Mutating a minibinder against the methyltransferase RsmD

The target is 16S rRNA (guanine(966)-N(2))-methyltransferase RsmD from a Gemmatimonadota bacterium.

Target sequence: MRIIAGEFKGRRIPFNNKKHGNARVTSDFVKKAVFSSLGEILCGKYFLDLFSCSGQIGLEACSRGAQVVINEPDRRCNRFIAQLIDNWHLNDRIYLYARPAQKLLPQLAHAKALFDIIYLDPPYHQQLDGHPMSCTILTRLATSPILAPNARILVQHASRTTLPKSLPNVTLSRQKKYGDTTLSTYTLTF

Starting binder: MITLEELLRRMPIGVQFKLVDDAIESDSPEEFYRLLAKTMLSFGQTDEDVEEHSPVLMELFKHVRQ

Predicted structure:
């Protein structure tokens, strides 16, 4: 997989499922769709990549000028991302966590962190509190103080999973289906 | 006077979130101050910068415990 645009355009991310983990990676088509909706220039934006796997979404955002926090609980994937950050000399532009997302969100709230863009692509089979992880984390984000003014939340989920159209403070503004994968965008309710 | 939030946002995100983590993980204000000073110096700030900004940054130790 390769960076599409920005400072690191064309640079390779040498992720290998057998060596670095068995997690699903976002397809290049879905990544292009995500960043087509966000734009080529993200300077001054804070970006949170909550289930990063290979780091490709967070690294793409960084290449486009964003300040990035990447979270990946899987130790093999996390170690791979840490090595990329070191090799690319990005330690001041990307901060990496290895925590369950539900534990990280309160921590970020305590630090009064504000994010303009939040991306989540949890494993489709993963559940929390009896619901798909995508639904539970989205619901917690909806009432979280980490949302900047005009924040957008992008959720990659299984097409069979129905997410709420409206939640406290956010509403579904766009949804696109790519076969078994759907990308849903939530924006703040005024 | 600059607020904690405003000062943190002027820092590179790697510094900002390292300070947050160190504040959470530190057992005492003294331990946090040592880590904060080390971090600021390692990112090219001076002893004068540390002295000027540390009182506001030390508020982070209290804020993460609320």
């Amino acid at each position: 997989m390769r960076i599409i645009a920005g400072e690191f355009k064309g640079r390779r991310i040498p992720f290998n499922n057998k060596k670095h983990g068995n997690a699903r990676v976002t397809s290049d088509f879905v990544k292009k769709a995500v960043f087509s909706s966000l734009g080529e220039i993200l300077c001054g934006k804070y970006f949170l990549d909550l289930f990063s796997c290979s780091g490709q979404i967070g690294l793409e955002a960084c290449s486009r000028g964003a300040q990035v926090v990447i979270n990946e609980p899987d130790r093999r994937c996390n170690r791979f991302i840490a090595q990329l950050i070191d090799n690319w000399h990005l330690n001041d532009r990307i901060y990496l966590y290895a925590r369950p997302a539900q534990k990280l969100l309160p921590q970020l709230a305590h630090a009064k962190a504000l994010f303009d863009i939040i991306y989540l692509d949890p494993p489709y089979h993963q559940q929390l509190d009896g619901h798909p992880m995508s639904c539970t984390i989205l619901t917690r984000l909806a009432t979280s103080p980490i949302l900047a003014p005009n924040a957008r939340i992008l959720v990659q989920h299984a097409s069979r999973t129905t997410l709420p159209k409206s939640l406290p403070n956010v509403t579904l503004s766009r949804q696109k289906k790519y076969g078994d994968t759907t990308l849903s965008t939530y924006t703040l309710t005024f | 006077m600059i607020t904690l939030e405003e000062l943190l946002r002027r820092m590179p995100i790697g510094v900002q979130f390292k300070l947050v983590d160190d504040a959470i993980e530190s057992d005492s204000p003294e331990e946090f101050y040592r880590l904060l000073a080390k971090t600021m110096l390692s990112f090219g700030q001076t002893d004068e910068d540390v002295e000027e900004h540390s009182p506001v940054l030390m508020e982070l130790f209290k804020h993460v415990r609320q």

All structures and outcomes here are computed by a prediction model, and real binding may differ.

The first variant changes the binder with Ile13Leu + Phe17Tyr, and predicted affinity falls sharply. Both positions lie in the binder's second helix. In the starting design, Ile13 rests against target Tyr46, Gln67, Val68, Val69 and Arg93, while Phe17 sits among target Val69, Tyr95, Tyr97, Leu108 and Ala113. The variant cannot be placed reliably. Tyrosine's hydroxyl may be unwelcome in that largely nonpolar pocket, though leucine's different branching could also matter.

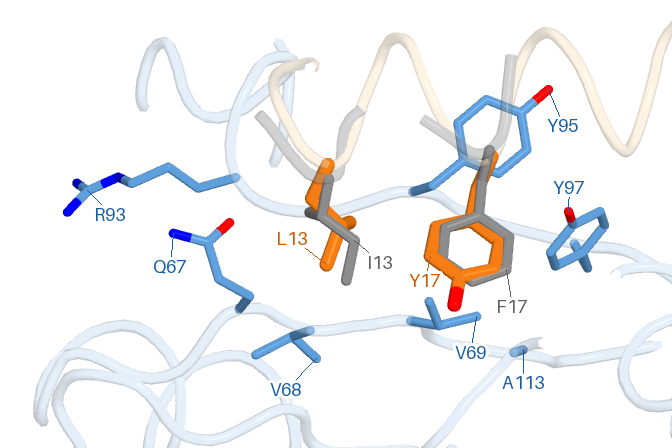
Ile13Leu + Phe17Tyr, with old side chains in gray, new ones in orange and target residues, including Val69, Tyr95 and Tyr97, in blue. Only one of the repeated predictions is pictured each time, with dashes for its possible hydrogen bonds; some don't hold up in repeat predictions, and the text doesn't count them.

Phe17Tyr + Lys18His ranks far below the starting design. Binder Lys18 only grazes target Tyr95, so it has little contact to lose. Again no dependable complex emerges, which casts suspicion on the shared tyrosine without clearing the histidine.

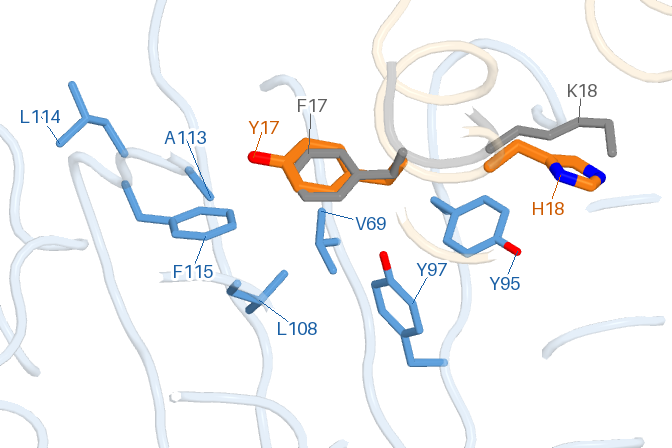
Phe17Tyr + Lys18His near target Val69, Tyr95, Tyr97 and Leu108.

Phe17Arg + Glu25Leu is predicted to impair binding severely. It brings a charge to the aromatic ring's pocket and removes the salt bridge between binder Glu25 and target Arg99. Either could be costly, and the model settles on no clear binding mode.

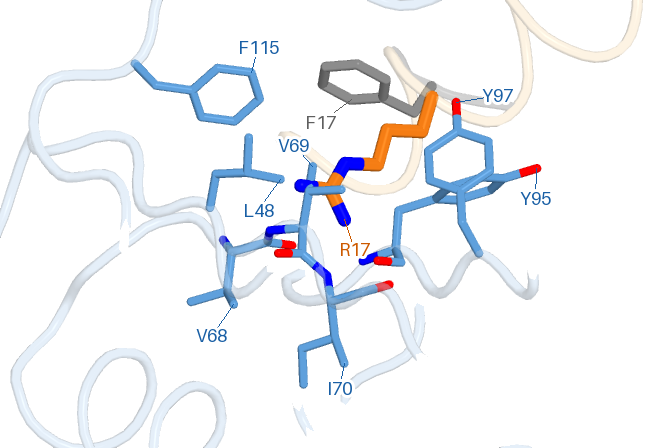
Phe17Arg, laid onto the earlier pose, with target Val69, Tyr95 and Tyr97.

With Ile13Lys + Gly14Ser, the design scores far below the start. The original residues, at the beginning of the second helix, both form hydrogen bonds from their backbone to that of target Asp92. Such a close approach probably leaves little room for serine, and lysine puts a positive charge near target Arg93. The variant's placement is too uncertain to check either idea.

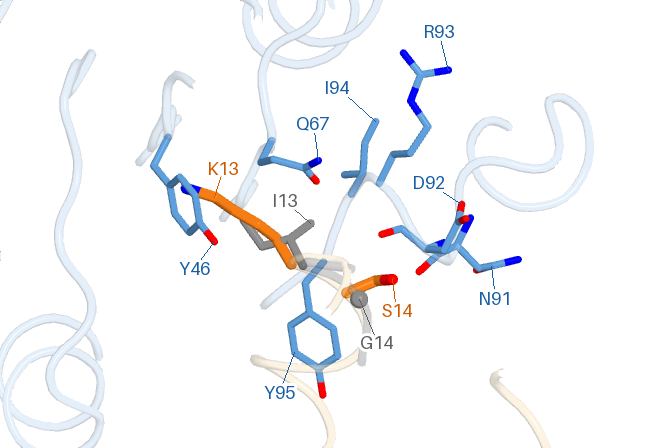
Ile13Lys + Gly14Ser, laid onto the earlier pose, beside target Gln67, Asp92 and Arg93.

Predicted affinity drops steeply for Phe17Pro + Phe43Met. Proline takes away the ring that fills the pocket and tends to disrupt a helix. Methionine replaces a ring in the binder's third helix that leans on target Asp92. No trustworthy complex is left to separate the effects.

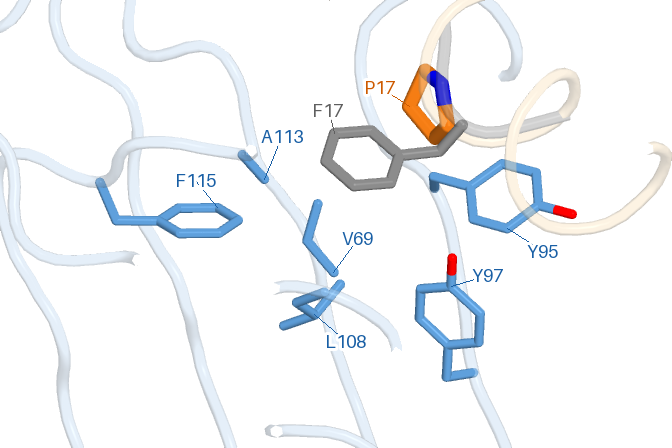
Phe17Pro, laid onto the earlier pose, among target Val69, Tyr95, Tyr97 and Leu108.

Ile13Ala + Gln45His ranks higher than the start and becomes the current lead. Alanine gives up most of isoleucine's contacts but stays against target Gln67 and gains a hydrogen bond to it involving the backbone. Binder Arg9 and Met11 form backbone hydrogen bonds with target Tyr46, and Phe17 now reaches that tyrosine too, while binder Asp21 loses its bonds to target Tyr97 and Gln107. The smaller side chain may let the helix settle more comfortably. Binder position 45, in a loop, has no lasting target contact before or after, though it may contribute indirectly.

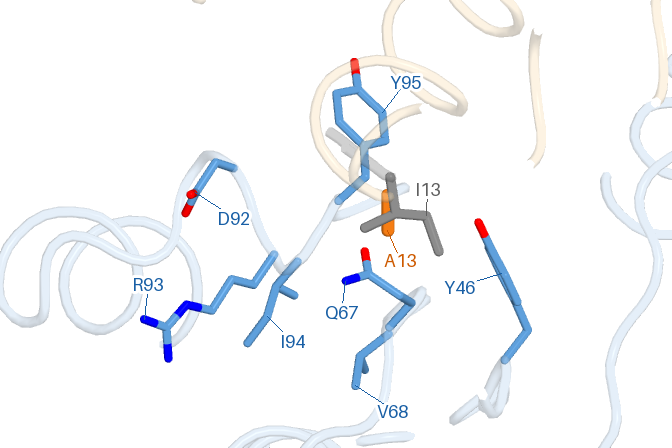
Ile13Ala next to target Tyr46, Gln67, Val68 and Asp92.

Leu8His + Lys18Arg scores far below the current lead. Leu8, in the binder's first helix, just brushes target Tyr46 and Ala111, and Lys18 now lies against target Tyr95. These modest contacts do not explain why the variant lacks a reliable placement. One possibility is that Leu8 supports the binder's own fold.

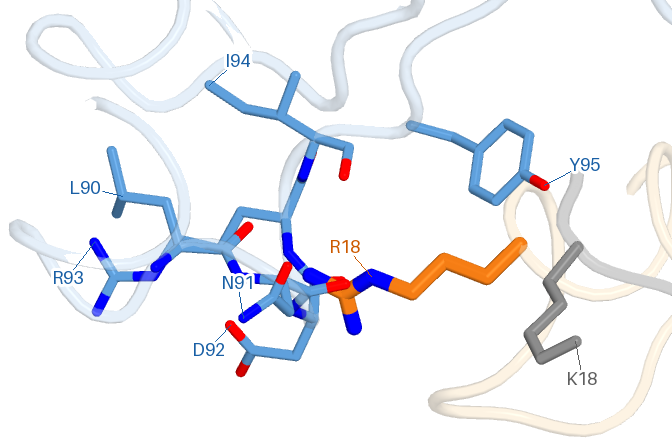
Lys18Arg, laid onto the earlier pose, near target Asn91, Asp92 and Tyr95.

Leu8Ile + Lys18Phe also ranks much lower, with no convincing complex. Isoleucine keeps binder position 8 nonpolar but suits a helix less well, and phenylalanine sets a rigid ring where flexible lysine met target Tyr95. Which matters more is unresolved.

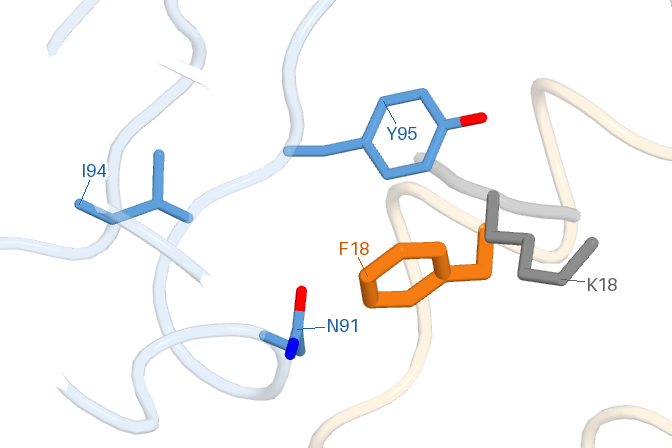
Lys18Phe, laid onto the earlier pose, beside target Asn91, Ile94 and Tyr95.

Val15Leu + Arg65Lys is predicted to improve binding, and both mutations join the current lead. Neither position, in the binder's second and fourth helices respectively, touches the target consistently before or after. The new contact is elsewhere, between binder His63 and target Lys112. Leucine favors helices more than valine does and might steady the helix bearing Phe17, but the contacts alone do not establish a cause.

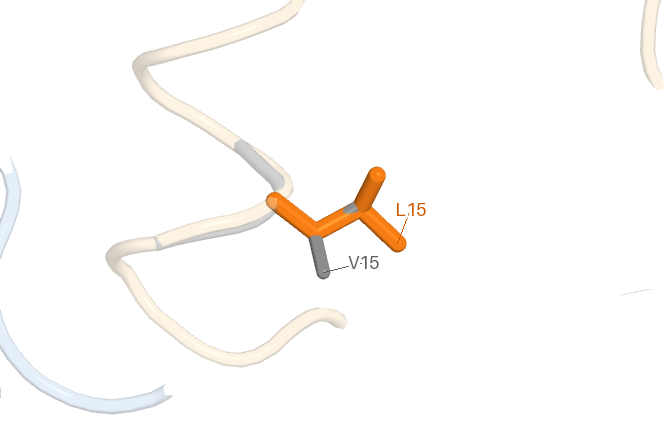
Val15Leu, with no target residue close enough to draw.

For Asp21Asn + Glu25Leu, predicted affinity falls. In the current lead, both acidic residues of the second helix form salt bridges with target Arg99, and Asp21 also hydrogen bonds to target Tyr95. Asparagine bonds to target Tyr97 instead, leucine lies against both tyrosines, and the binder shifts. Its Ala13 and Gly14 pick up contacts with target Tyr46, but Ala13 loses its bond to Gln67, Pro12 leaves Asp92 and Glu5 leaves Lys112. The new contacts apparently fail to make up for these losses and the missing charge pairing.

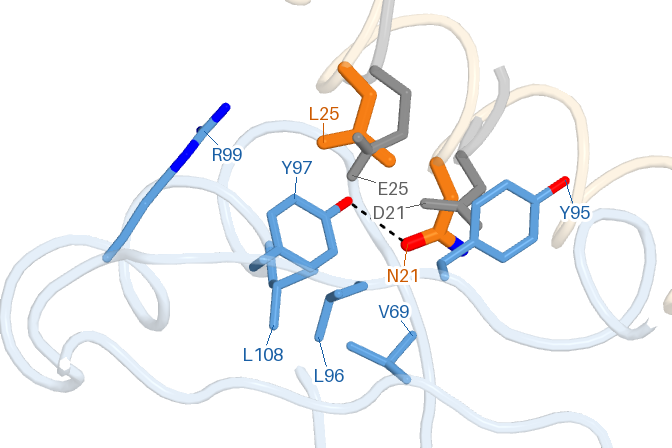
Asp21Asn + Glu25Leu near target Tyr95, Tyr97 and Arg99, with the old binder laid onto the new pose.

Arg9Asn + Gln66Asn ranks far lower than the current lead. Arg9, in the binder's first helix, has a backbone hydrogen bond with target Tyr46, whereas asparagine hardly reaches that residue. Binder Glu5 also loses touch with target Lys112. At the binder's last position, glutamine and asparagine both merely skim target His110, so a loosened first helix seems the likelier explanation.

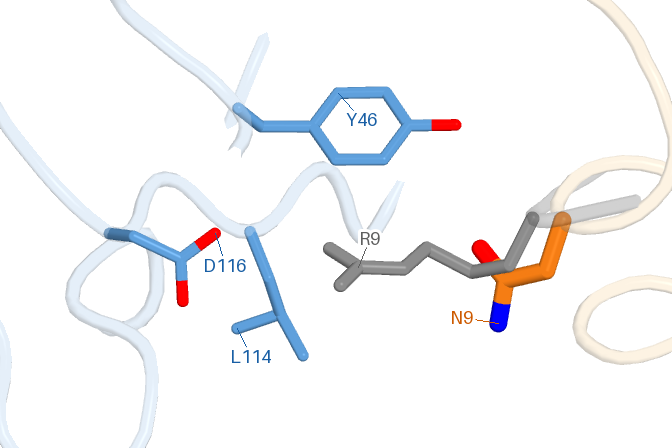
Arg9Asn with target Tyr46, Leu114 and Asp116.

Leu4Ala + Pro55Glu scores above the current lead and replaces it. These positions, in the binder's first and fourth helices, have no persistent target contact in either design, so the contacts offer no explanation. Removing a proline could make the fourth helix more regular, although the alanine may matter as well.

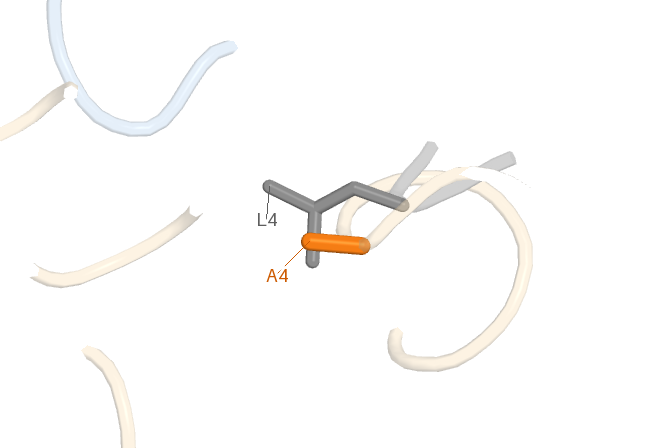
Leu4Ala, with no target residue near enough to show.

Arg9Gln + Phe17Tyr brings a large fall in predicted affinity and leaves the binder's position uncertain. In the current lead, Arg9 rests against target Tyr46. The pocket around Phe17 now includes target Tyr46 and Phe115, and Phe17 also has a backbone hydrogen bond with target Tyr97. Tyrosine has now fared badly alongside different partner mutations, suggesting that the pocket has no good place for a hydroxyl.

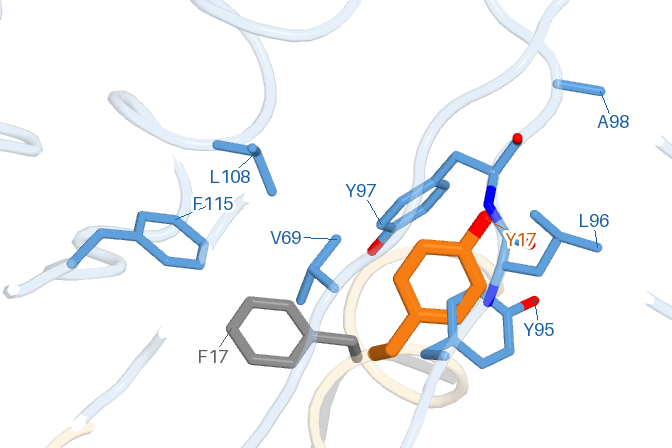
Phe17Tyr, laid onto the earlier pose, among target Val69, Tyr95, Tyr97 and Phe115.

Ala13Ile + Arg34Glu is predicted to impair binding greatly. Isoleucine recovers its original contacts, and binder Asp21 again bonds to target Tyr97 and Gln107. But binder Phe17 loses its contact with Tyr46 and its bond to Tyr97, and Asp21 loses its salt bridge with Arg99. This partly reverses the rearrangement seen with alanine, supporting the idea that extra bulk at position 13 seats the helix less favorably. The charge reversal in the binder's third helix makes no steady target contact but could also contribute.

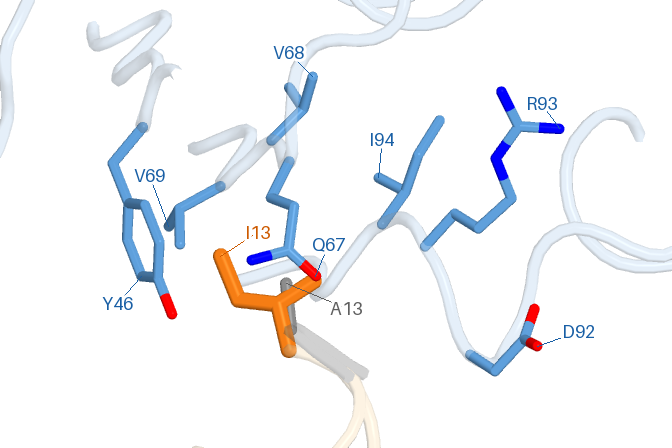
Ala13Ile against target Tyr46, Gln67, Val69 and Arg93.

Gln16His + Phe17Asn scores far below the current lead, and the model finds no credible arrangement. Binder Gln16 hydrogen bonds to target Tyr46, a link histidine may not reproduce. Next door, a small polar asparagine probably leaves much of the nonpolar pocket empty.

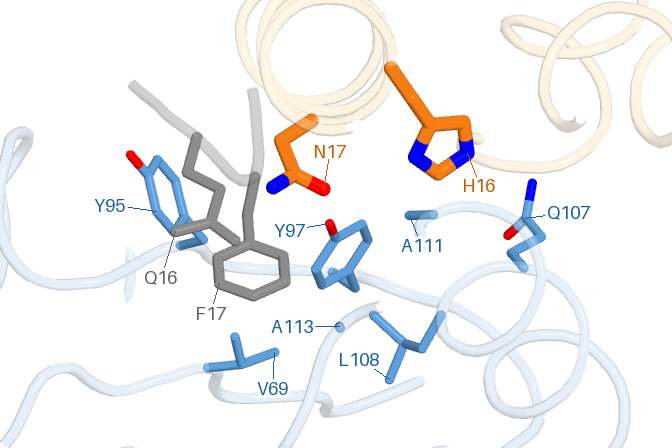
Gln16His + Phe17Asn near target Val69, Tyr95, Tyr97 and Ala111.

Predicted affinity falls a long way with Gly14Ala + Asp21Ser. Alanine's methyl group meets target Asp92 and Arg93, while the backbone bonds from binder positions 13 and 14 to Asp92 disappear, along with Pro12's contact there. It looks as though even a methyl wedges the chains apart. Serine keeps the hydrogen bond to target Tyr95 but loses Tyr97 and the salt bridge to Arg99, so both mutations plausibly cost something.

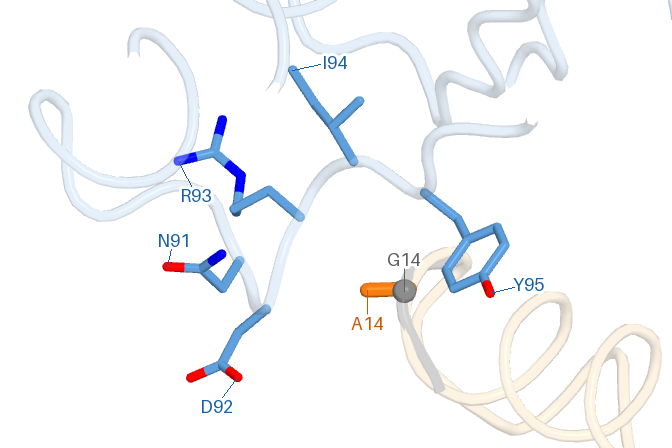
Gly14Ala beside target Asn91, Asp92 and Arg93.

Phe17Ala + Asp21Leu ranks far lower and yields no reliable complex. Alanine is nonpolar but presumably too small for the pocket. A helical turn away, leucine can provide neither aspartate's hydrogen bond to target Tyr95 nor its charge for Arg99.

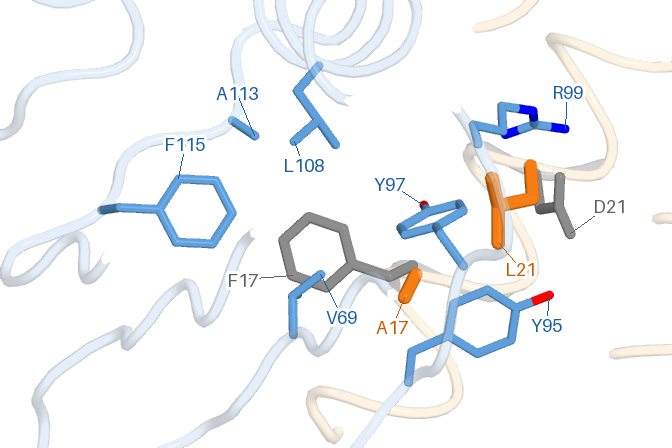
Phe17Ala + Asp21Leu, laid onto the earlier pose, with target Val69, Tyr95, Tyr97 and Arg99.

The best design overall carries Leu4Ala + Ile13Ala + Val15Leu + Gln45His + Pro55Glu + Arg65Lys. It ranks far above the start, and its interface is predicted with confidence. Of the mutated positions, only Ala13 is in steady contact with the target.

Final binder: MITAEELLRRMPAGLQFKLVDDAIESDSPEEFYRLLAKTMLSFGHTDEDVEEHSEVLMELFKHVKQ

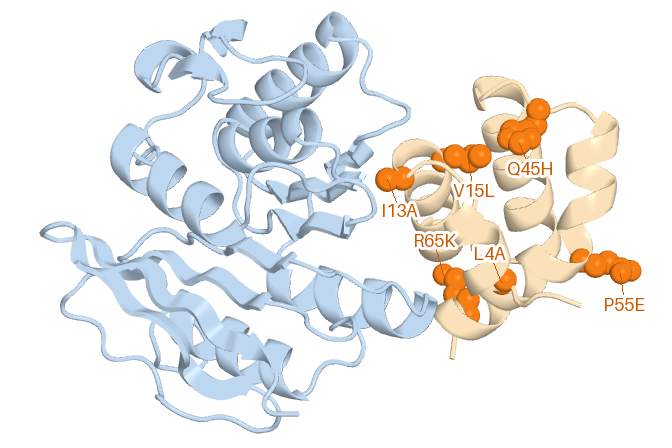
The final complex, with the target in pale blue, the binder in pale orange and side chains that differ from the start as orange spheres.

For this target, the predictions favor a helix centered on binder Phe17, its ring nestled among target Tyr46, Val69, Tyr95, Tyr97, Leu108, Ala113 and Phe115. At the start of that helix they favor small residues, Ala13 and Gly14, which let the backbone bond to target Asp92. Further along, Gln16 supplies a hydrogen bond to target Tyr46, Lys18 lies against Tyr95, and acidic Asp21 and Glu25 pair with Arg99. Around this center, binder Arg9 meets target Tyr46, nonpolar Val20, Leu60 and Val64 cover Ala111, and Glu5 and His63 touch Lys112.

The predictions argue against replacing Phe17, even with tyrosine, adding bulk at positions 13 and 14, removing the negative charges facing Arg99, or altering Leu8, Arg9 and Lys18 casually. Changes away from the interface, including ones that may steady the binder's helices, look more promising. Since the mutations came in pairs, each of these preferences is an inference from the overall pattern.